# Exploring an antibody interface with a YdhG-like protein

The target is a YdhG-like domain-containing protein from Micromonosporaceae, possibly just one domain of it.

Target sequence: MQDEQVAWREQQKLAVAGRAAALEADRAAEARQAEALLDSFVRAAAERGLDPHLLSARTLDGRSTYKTHVRGWYLKSDRSIAVGEDGEYYILTVPPSLRARFAGADLSPSRARLIVGAGGGDGDPIPLRQLLDRRLEAGARWP

The site spans a helix (E35 to R48), the loop after it, and nearby loops and strands bearing H69, V70, Y90 and the acidic E85, D86 and E88.

The starting binder is an antibody Fv: VH: QVQLVQSGAEVKKPGASVKVSCKAFGYTSTRYLIHWVRQAPGQGLEWVGWIYFKDGETNYAQKFQGRVTMTRDTSISTAYMELSRLRSDDTAVYYCARSSWLTYDNIIWGQGTMVTVSS VL: DIQMTQSPSSVSASVGDRVTIACRASESIDKKLNWYQQRPGKAPQLLIYAASHLKSGVPSRFSGSGSGTDFTLTINSLQPEDFATYYCQQYGSNPLTFGGGTKLEIK

Folding the sequences together gives this model.
């Protein structure tokens, strides 16, 4: 009786740990795939002479724009996301800040996804590969 | 803008060691190489090696293998080059230079550190 | 190791002249070649990357060409500030290697 209940609880713990490990493996695989796409974009941009630009960050309401120290390429026409010259992914929507108005916004890289916007943002989800391919194709004509 | 600032000039005797620092200011992703390049008086540029700032992997020119050690401290955005068993022909300006790991372009140079080896 | 042979080692020219500097790799490096300018007492500065692409802010009188083993830096209509030493550098394989340099002097 007690031994069967303990065994069942141990089996449940192993099942939960197994699902958590599988989810983490999927996230790691997705992160590696997204990083490879970003790296490939940066290499292709350099081969084509497509220079990075100094990026700006914007508030969600669009009323403020801040300088950053990040150089890279916008991936959407609303300038909400970019790939840096370092191959990192940047979200360029930031909270309002008086410090940022004068000193610029400090940005850290964000975790990239293979599908941009899948988390309930406005607009349709778009594959990261498609955004990167369109950015390379447009070249200096961007947007 | 990213700037690289190196430690000051050094005067050393033969057989000693020297450790030169290179601190990055500005944008500080870790996905870059720090190269060390030296230039003896009146001579051309000579690549010593690089360190990948993210994981500390190094690659040294063969002639420096066994005498050079490159390290970095990500918490202060600083790379180091240590050269041991100094000889008079190690007298040079030692530059650090930052490049993309991916493309080896977008290179930014430090101001150089003069290392003089004399008795 | 990939050897980079740069020629000439020096050249005398006048303001307004056109100058061509050659760089040859001992094996193919595709387009993985940078050109640097170094003024006396200063660190080198990148002029051209990937054999032919001007770094942002570099005057259009500078151009680069080539692929494989043979590469050329051309300076059209020399200006007083162009008198410096120029280096090519390959990044096709480790160790990275530089050409011997070309000193451009005023005639």
């Amino acid at each position: 009786m007690q031994d069967e209940q303990v065994a069942w609880r141990e089996q449940q713990k192993l099942a939960v740990a197994g699902r958590a490990a599988a989810l983490e493996a999927d996230r790691a695989a997705e992160a590696r795939q997204a990083e490879a796409l970003l790296d490939s974009f940066v290499r292709a941009a350099a081969e084509r002479g497509l220079d990075p630009h100094l990026l700006s960050a914007r508030t969600l309401d669009g009323r403020s724009t801040y300088k950053t120290h990040v150089r890279g390429w916008y991936l959407k026409s609303d300038r909400s996301i970019a790939v840096g010259e370092d191959g990192e992914y940047y979200i360029l929507t930031v909270p309002p800040s008086l410090r940022a108005r004068f000193a610029g916004a400090d940005l850290s890289p964000s975790r990239a996804r293979l599908i941009v916007g899948a988390g309930g943002g406005d607009g349709d989800p778009i594959p990261l590969r498609q955004l990167l391919d369109r950015r390379l194709e447009a070249g200096a004509r961007w947007p | 803008q990213v700037q690289l600032v190196q430690s000051g000039a050094e005067v050393k005797k033969p057989g000693a060691s020297v450790k030169v620092s290179c601190k990055a200011f500005g944008y500080t992703s870790t996905r870059y190489l720090i190269h060390w390049v030296r230039q003896a008086p009146g001579q051309g540029l000579e690549w010593v090696g690089w360190i990948y700032f993210k994981d500390g992997e190094t690659n040294y020119a063969q002639k420096f293998q066994g005498r050079v050690t490159m390290t970095r401290d990500t918490s202060i955005s600083t790379a180091y080059m240590e050269l041991s068993r100094l000889r008079s022909d190690d007298t040079a300006v030692y530059y650090c230079a930052r490049s993309s790991w991916l493309t080896y372009d977008n290179i930014i140079w430090g101001q150089g550190t003069m290392v003089t080896v004399s008795s | 190791d990939i050897q980079m042979t740069q020629s000439p080692s020096s050249v005398s020219a006048s303001v307004g002249d056109r100058v061509t500097i050659a760089c040859r790799a001992s094996e193919s490096i595709d387009k993985k070649l940078n050109w640097y300018q170094q003024r006396p007492g200063k660190a080198p500065q990148l002029l051209i990357y990937a054999a032919s692409h001007l770094k942002s802010g570099v005057p259009s009188r500078f151009s680069g060409s080539g692929s494989g083993t043979d590469f050329t830096l051309t300076i059209n209509s020399l200006q007083p500030e162009d008198f410096a030493t120029y280096y090519c550098q390959q990044y096709g394989s480790n160790p990275l290697t530089f050409g011997g340099g070309t000193k451009l002097e005023i005639k």

H: and L: mark its heavy and light chains, each numbered sequentially; target residues have no prefix. All structures and binding changes here are computed predictions, not measurements.

## H:Y27N

Does H:Y27N bring about stronger binding than the starting design? No; predicted binding is about the same. In CDR-H1, H:Y27 rests against D86 and hydrogen-bonds to it, whereas asparagine makes no lasting contact. That interaction seems dispensable, but the starting design stays.

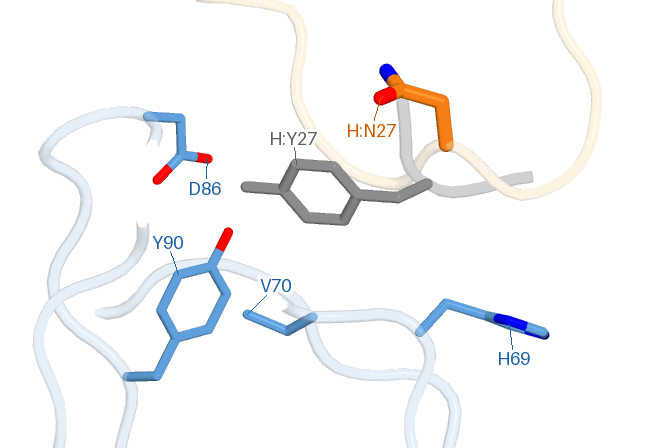
H:Y27N near H69, V70, D86 and Y90, with the old side chain gray, the new one orange and target residues blue. Here and below, any dashes link polar atoms that lie close in one sampled model; some don't hold up in repeat predictions, and the text doesn't count them.

## H:Y32F + H:R98K + H:W101R

Does H:Y32F + H:R98K + H:W101R improve binding? Yes, in the prediction, and all three replacements carry forward. None of the old residues makes steady contact. In CDR-H3, H:R101 now forms a salt bridge with D39 and hydrogen-bonds to the D86 backbone, while H:K98 grazes E85 and D86. In CDR-H1, H:F32 grazes D86.

Nearby, H:T28 settles against H69, and H:S29 and H:R31 trade bonds to D86 for bonds to E88. Added positive charge plausibly suits this acidic surface, though this mutant cannot separate the replacements' contributions.

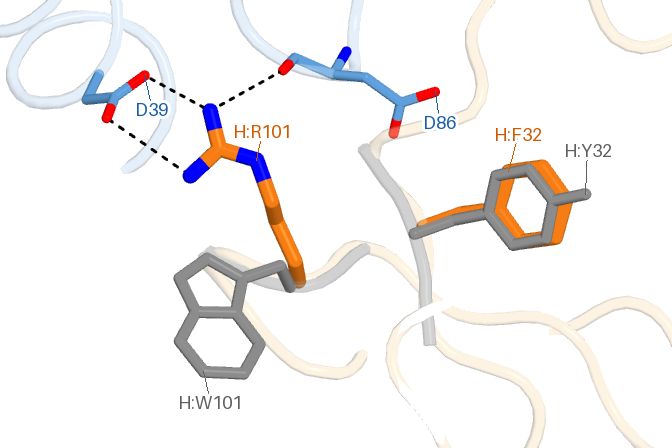
H:W101R and H:Y32F with target residues D39 and D86.

## H:T28D

Is H:T28D harmful or helpful? Harmful, the prediction suggests, so threonine stays. In CDR-H1, H:T28 nestles against H69 and V70 and hydrogen-bonds to Y90; aspartate merely brushes L107. H:S29 regains its bond to D86, but H:R101 loses its own. A charged carboxylate probably suits this partly nonpolar spot less than threonine's methyl and hydroxyl.

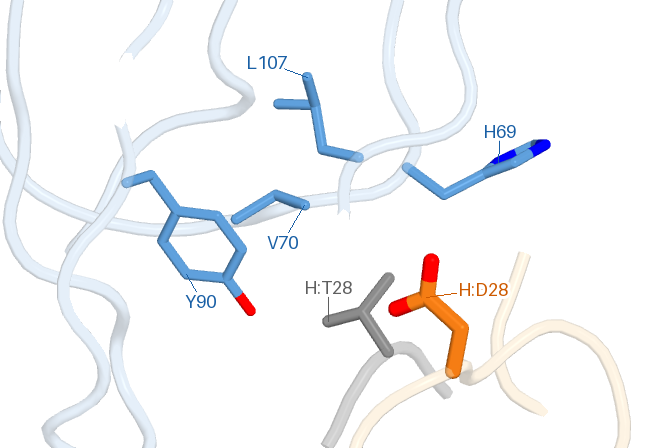
H:T28D with target residues H69, V70, Y90 and L107.

## H:T28V + H:R101H + L:Y49W

Is the effect of H:T28V + H:R101H + L:Y49W on predicted affinity positive, negative, or null? Negative, and none is kept. Valine lacks the hydroxyl for bonding to Y90. Histidine, shorter than arginine and mostly neutral, loses the D39 salt bridge. At framework position L:49, tryptophan still covers A46 and G49 but drops tyrosine's hydrogen bonds to G49 and D51. Any of these losses could contribute.

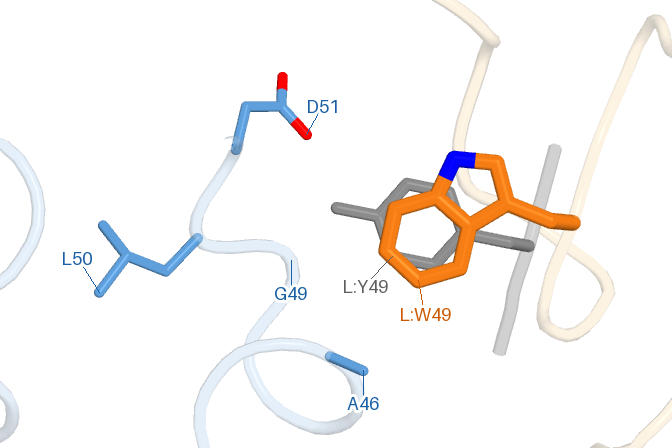
L:Y49W with target residues A46, G49, L50 and D51.

## H:S29Y

Does the H:S29Y mutant lose or gain affinity relative to the best design so far? It loses predicted affinity, so serine stays. Tyrosine gives up this CDR-H1 position's hydrogen bond to E88 and lies against Y90 and L107 to P109, bonding to the L107 backbone. Meanwhile H:T28 loses its packing against H69, and H:R101 its bond to D86. The new contacts apparently fail to repay those displaced.

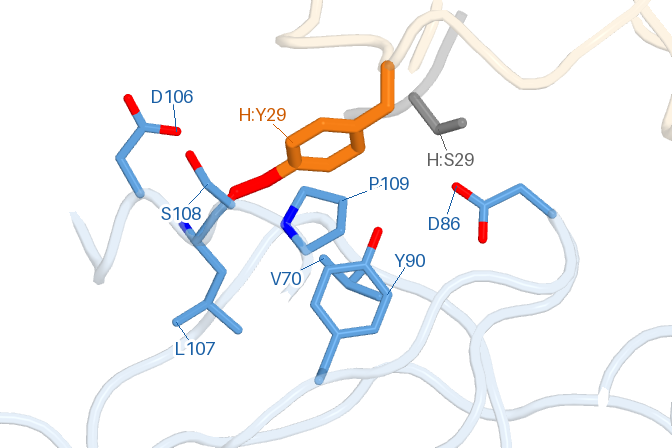
H:S29Y with target residues including Y90, L107, S108 and P109.

## H:L102D

Does H:L102D bring about stronger binding than the best design so far? No, predicted binding weakens sharply, and leucine stays. In CDR-H3, H:L102 lies along the helix at D39, V42 and R43. The mutant cannot be placed reliably, so its contacts are unknown. Aspartate would likely remove nonpolar packing and put negative charge beside D39.

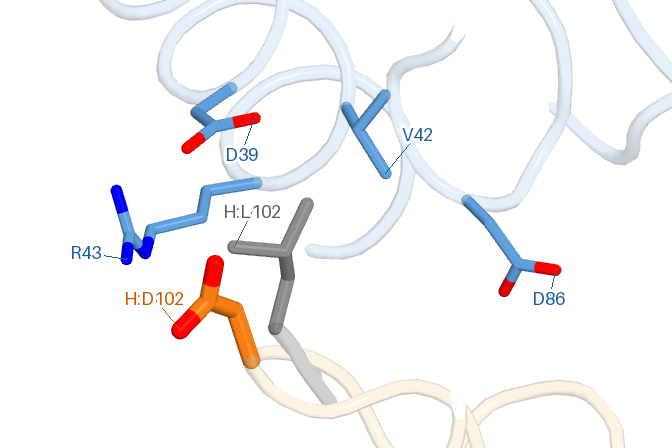
H:L102D laid onto the earlier design's pose, with target residues D39, V42, R43 and D86.

## H:S100F

Does H:S100F improve binding? No, it makes predicted binding worse and is dropped. In CDR-H3, serine only skims E85 and D86, whereas phenylalanine presses against both. H:K54 gains a salt bridge to E35, but H:R101 loses its bond to D86, L:H53 its bond to E47, and L:Y49 its packing against A46. The ring may shield acids from water while unsettling other contacts.

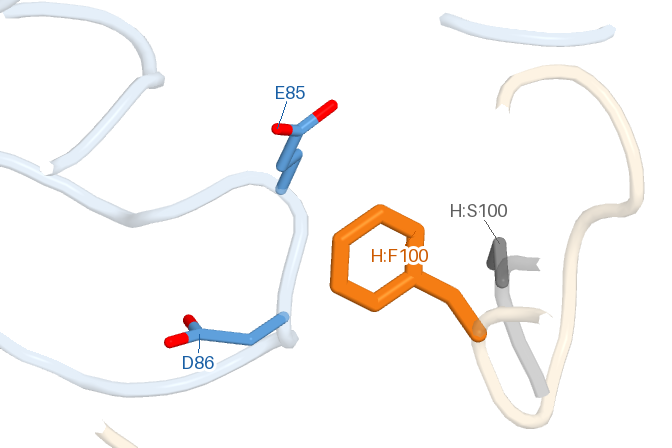
H:S100F with target residues E85 and D86.

## H:S100H + L:H53D + L:S56N

Is H:S100H + L:H53D + L:S56N harmful or helpful? Very harmful, as modelled, and none is retained. Beforehand, H:S100 skims E85 and D86. In CDR-L2, L:H53 leans on R48 and G49 and hydrogen-bonds to the E47 and G49 backbone, while the L:S56 backbone bonds to D51. No dependable arrangement emerges for the mutant. Aspartate cannot donate hydrogen bonds to backbone carbonyls, one possible cause, but the other replacements may share the blame.

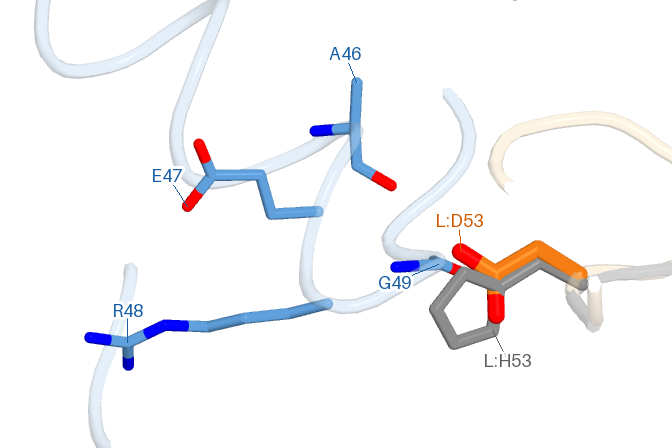
L:H53D laid onto the earlier design's pose, with target residues A46 to G49.

## H:G26Y

Is the effect of H:G26Y on predicted affinity positive, negative, or null? Positive, and this becomes the best design so far. In CDR-H1, glycine hardly reaches H69, whereas tyrosine packs against it. H:T28 adds packing and a backbone hydrogen bond to Y90, and H:K98 gains a salt bridge to E85. The ring seems to fill unused space while supporting other contacts.

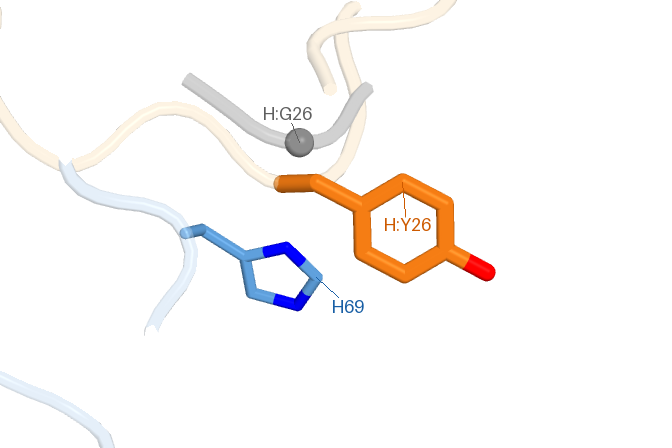
H:G26Y with target residue H69.

## H:T28F + H:K98N + L:Y49H

Does the H:T28F + H:K98N + L:Y49H mutant lose or gain affinity? It is predicted to lose affinity and is set aside. Phenylalanine keeps threonine's contact with H69 but not V70 or Y90. Asparagine forfeits lysine's salt bridges to E85 and D86, and L:H49 only brushes A46, without tyrosine's hydrogen bonds. H:Y26 also loses its packing on H69, and H:S29 its hold on E88. No single replacement can be held responsible.

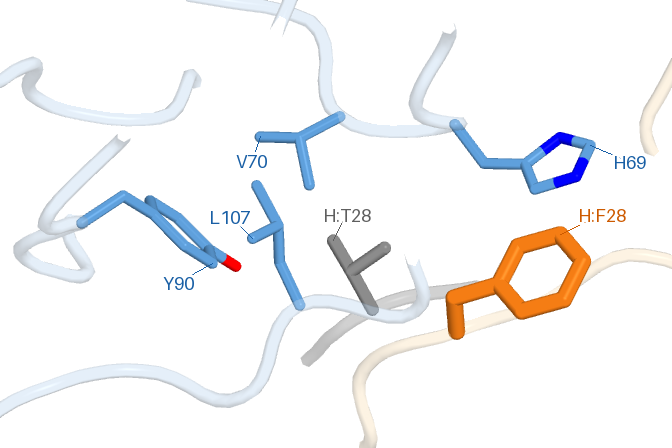
H:T28F with target residues H69, V70, Y90 and L107.

## H:T28R + H:R31Y + H:T103P

Does H:T28R + H:R31Y + H:T103P bring about stronger binding? No, predicted binding is far weaker, and none carries forward. The mutant has no trustworthy placement. At stake are the fit of H:T28 against H69, V70 and Y90, the H:R31 salt bridge to E88, and the packing of H:T103 against V42, R43 and A46. Crowding, a lost charge pair or proline reshaping CDR-H3 could each matter.

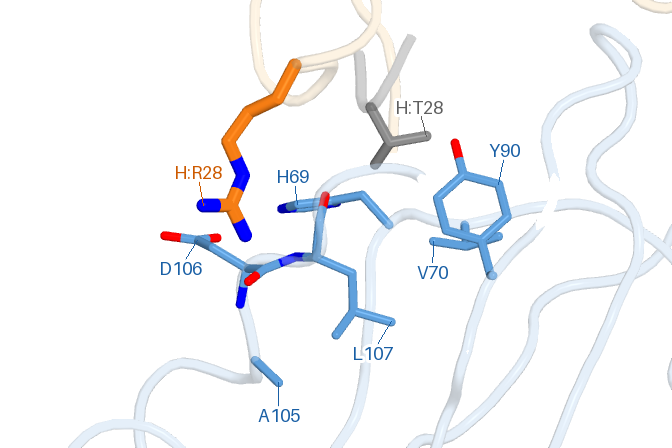
H:T28R laid onto the earlier design's pose, with target residues including H69, V70 and Y90.

## H:R101S

Does H:R101S improve binding? No, it makes predicted binding much worse, so arginine stays. The mutant's position on the target is uncertain, but short, neutral serine cannot reproduce the D39 salt bridge and is unlikely to reach the D86 backbone. This single replacement supports an important role for arginine here.

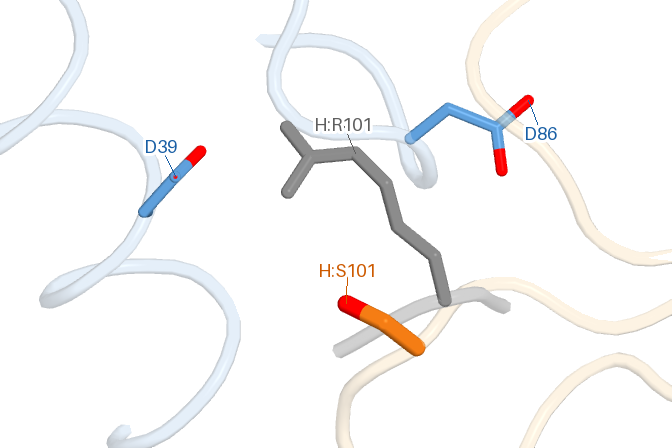
H:R101S laid onto the earlier design's pose, with target residues D39 and D86.

## L:Y49V

Is L:Y49V harmful or helpful? Harmful, by the prediction, and tyrosine remains. This framework residue covers A46, G49 and D51, hydrogen-bonding to D51 and the G49 backbone. Valine makes no steady contact. Both reach and a hydroxyl appear useful, consistent with the bonds lost in the tryptophan and histidine mutants.

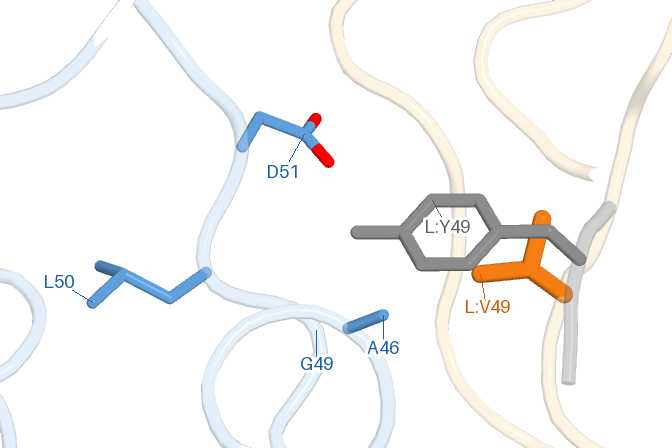
L:Y49V with target residues A46, G49, L50 and D51.

## H:Y26T + H:S29R + L:L54Y

Is the effect of H:Y26T + H:S29R + L:L54Y on predicted affinity positive, negative, or null? Strongly negative, and all are discarded. Threonine loses tyrosine's packing against H69. Arginine, despite its complementary charge, only grazes E88, where serine makes a hydrogen bond. H:T28 also loses its packing against H69 and V70. In CDR-L2, either residue at L:54 scarcely meets D51, so disruption of CDR-H1 is the likelier, though unproven, explanation.

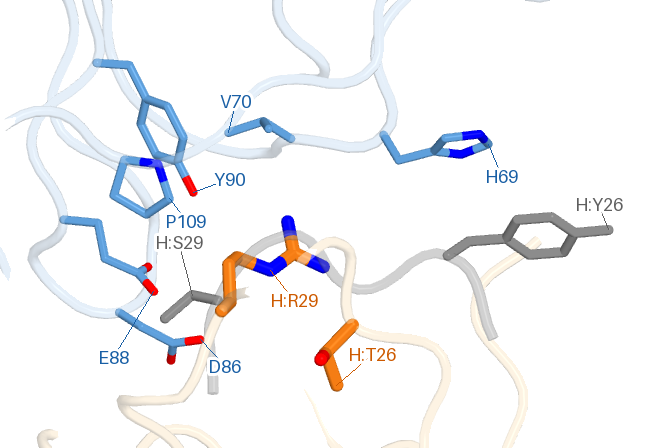
H:S29R and H:Y26T with target residues including H69, V70, E88 and Y90.

## H:E57K

Does the H:E57K mutant lose or gain affinity? Neither, as predicted, and the best design so far stands. Neither residue at this CDR-H2 position makes steady contact, suggesting that positive charge needs a nearby partner to help. H:T28 loses its backbone bond to Y90, with no evident cost.

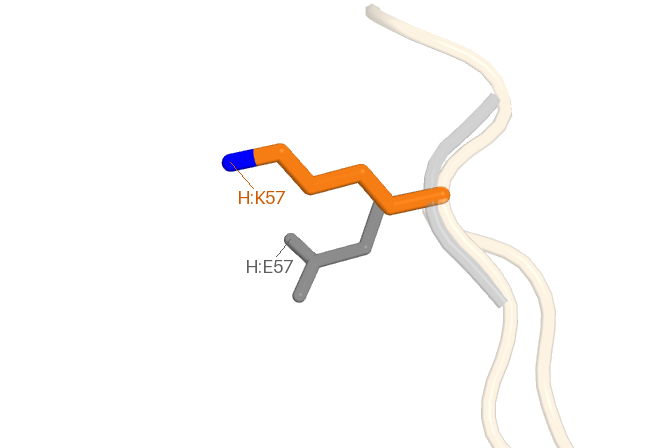
H:E57K, with no target residue close enough to draw.

## What the predictions favor

The best design overall carries H:G26Y + H:Y32F + H:R98K + H:W101R. It is predicted to bind far better than the start, with moderate confidence in its interface.

Its sequence: VH: QVQLVQSGAEVKKPGASVKVSCKAFYYTSTRFLIHWVRQAPGQGLEWVGWIYFKDGETNYAQKFQGRVTMTRDTSISTAYMELSRLRSDDTAVYYCAKSSRLTYDNIIWGQGTMVTVSS VL: DIQMTQSPSSVSASVGDRVTIACRASESIDKKLNWYQQRPGKAPQLLIYAASHLKSGVPSRFSGSGSGTDFTLTINSLQPEDFATYYCQQYGSNPLTFGGGTKLEIK

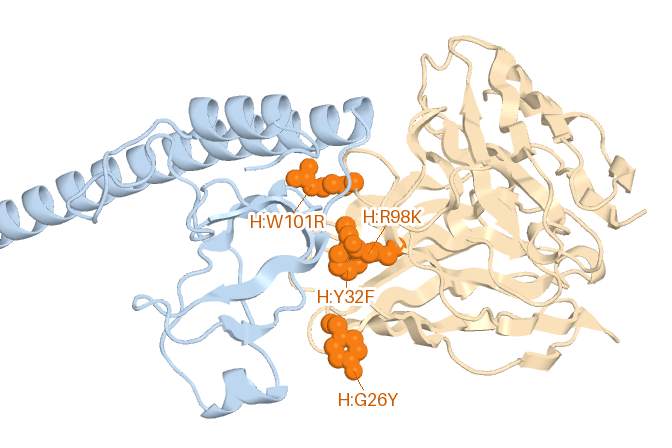
The whole final complex, with the target pale blue, the binder pale orange and side chains that differ from the start as orange spheres.

The predictions favor positive side chains placed directly against the target's acids: H:R101 at D39, H:K98 at E85 and D86, and H:R31 at E88. Along the helix, they favor uncharged packing from H:L102 and H:T103. Where the helix ends, L:Y49 and L:H53 supply rings that also hydrogen-bond, and L:S56 bonds to D51. Around H69, Y90 and E88, the preferred combination is aromatic H:Y26 with small, hydroxyl-bearing H:T28 and H:S29.

They argue against aspartate at H:28 or H:102, bulky side chains at H:29 or H:100, and shortening H:R101 or L:Y49. Extra bulk appears worthwhile where it adds contact while preserving the existing hydrogen bonds and salt bridges.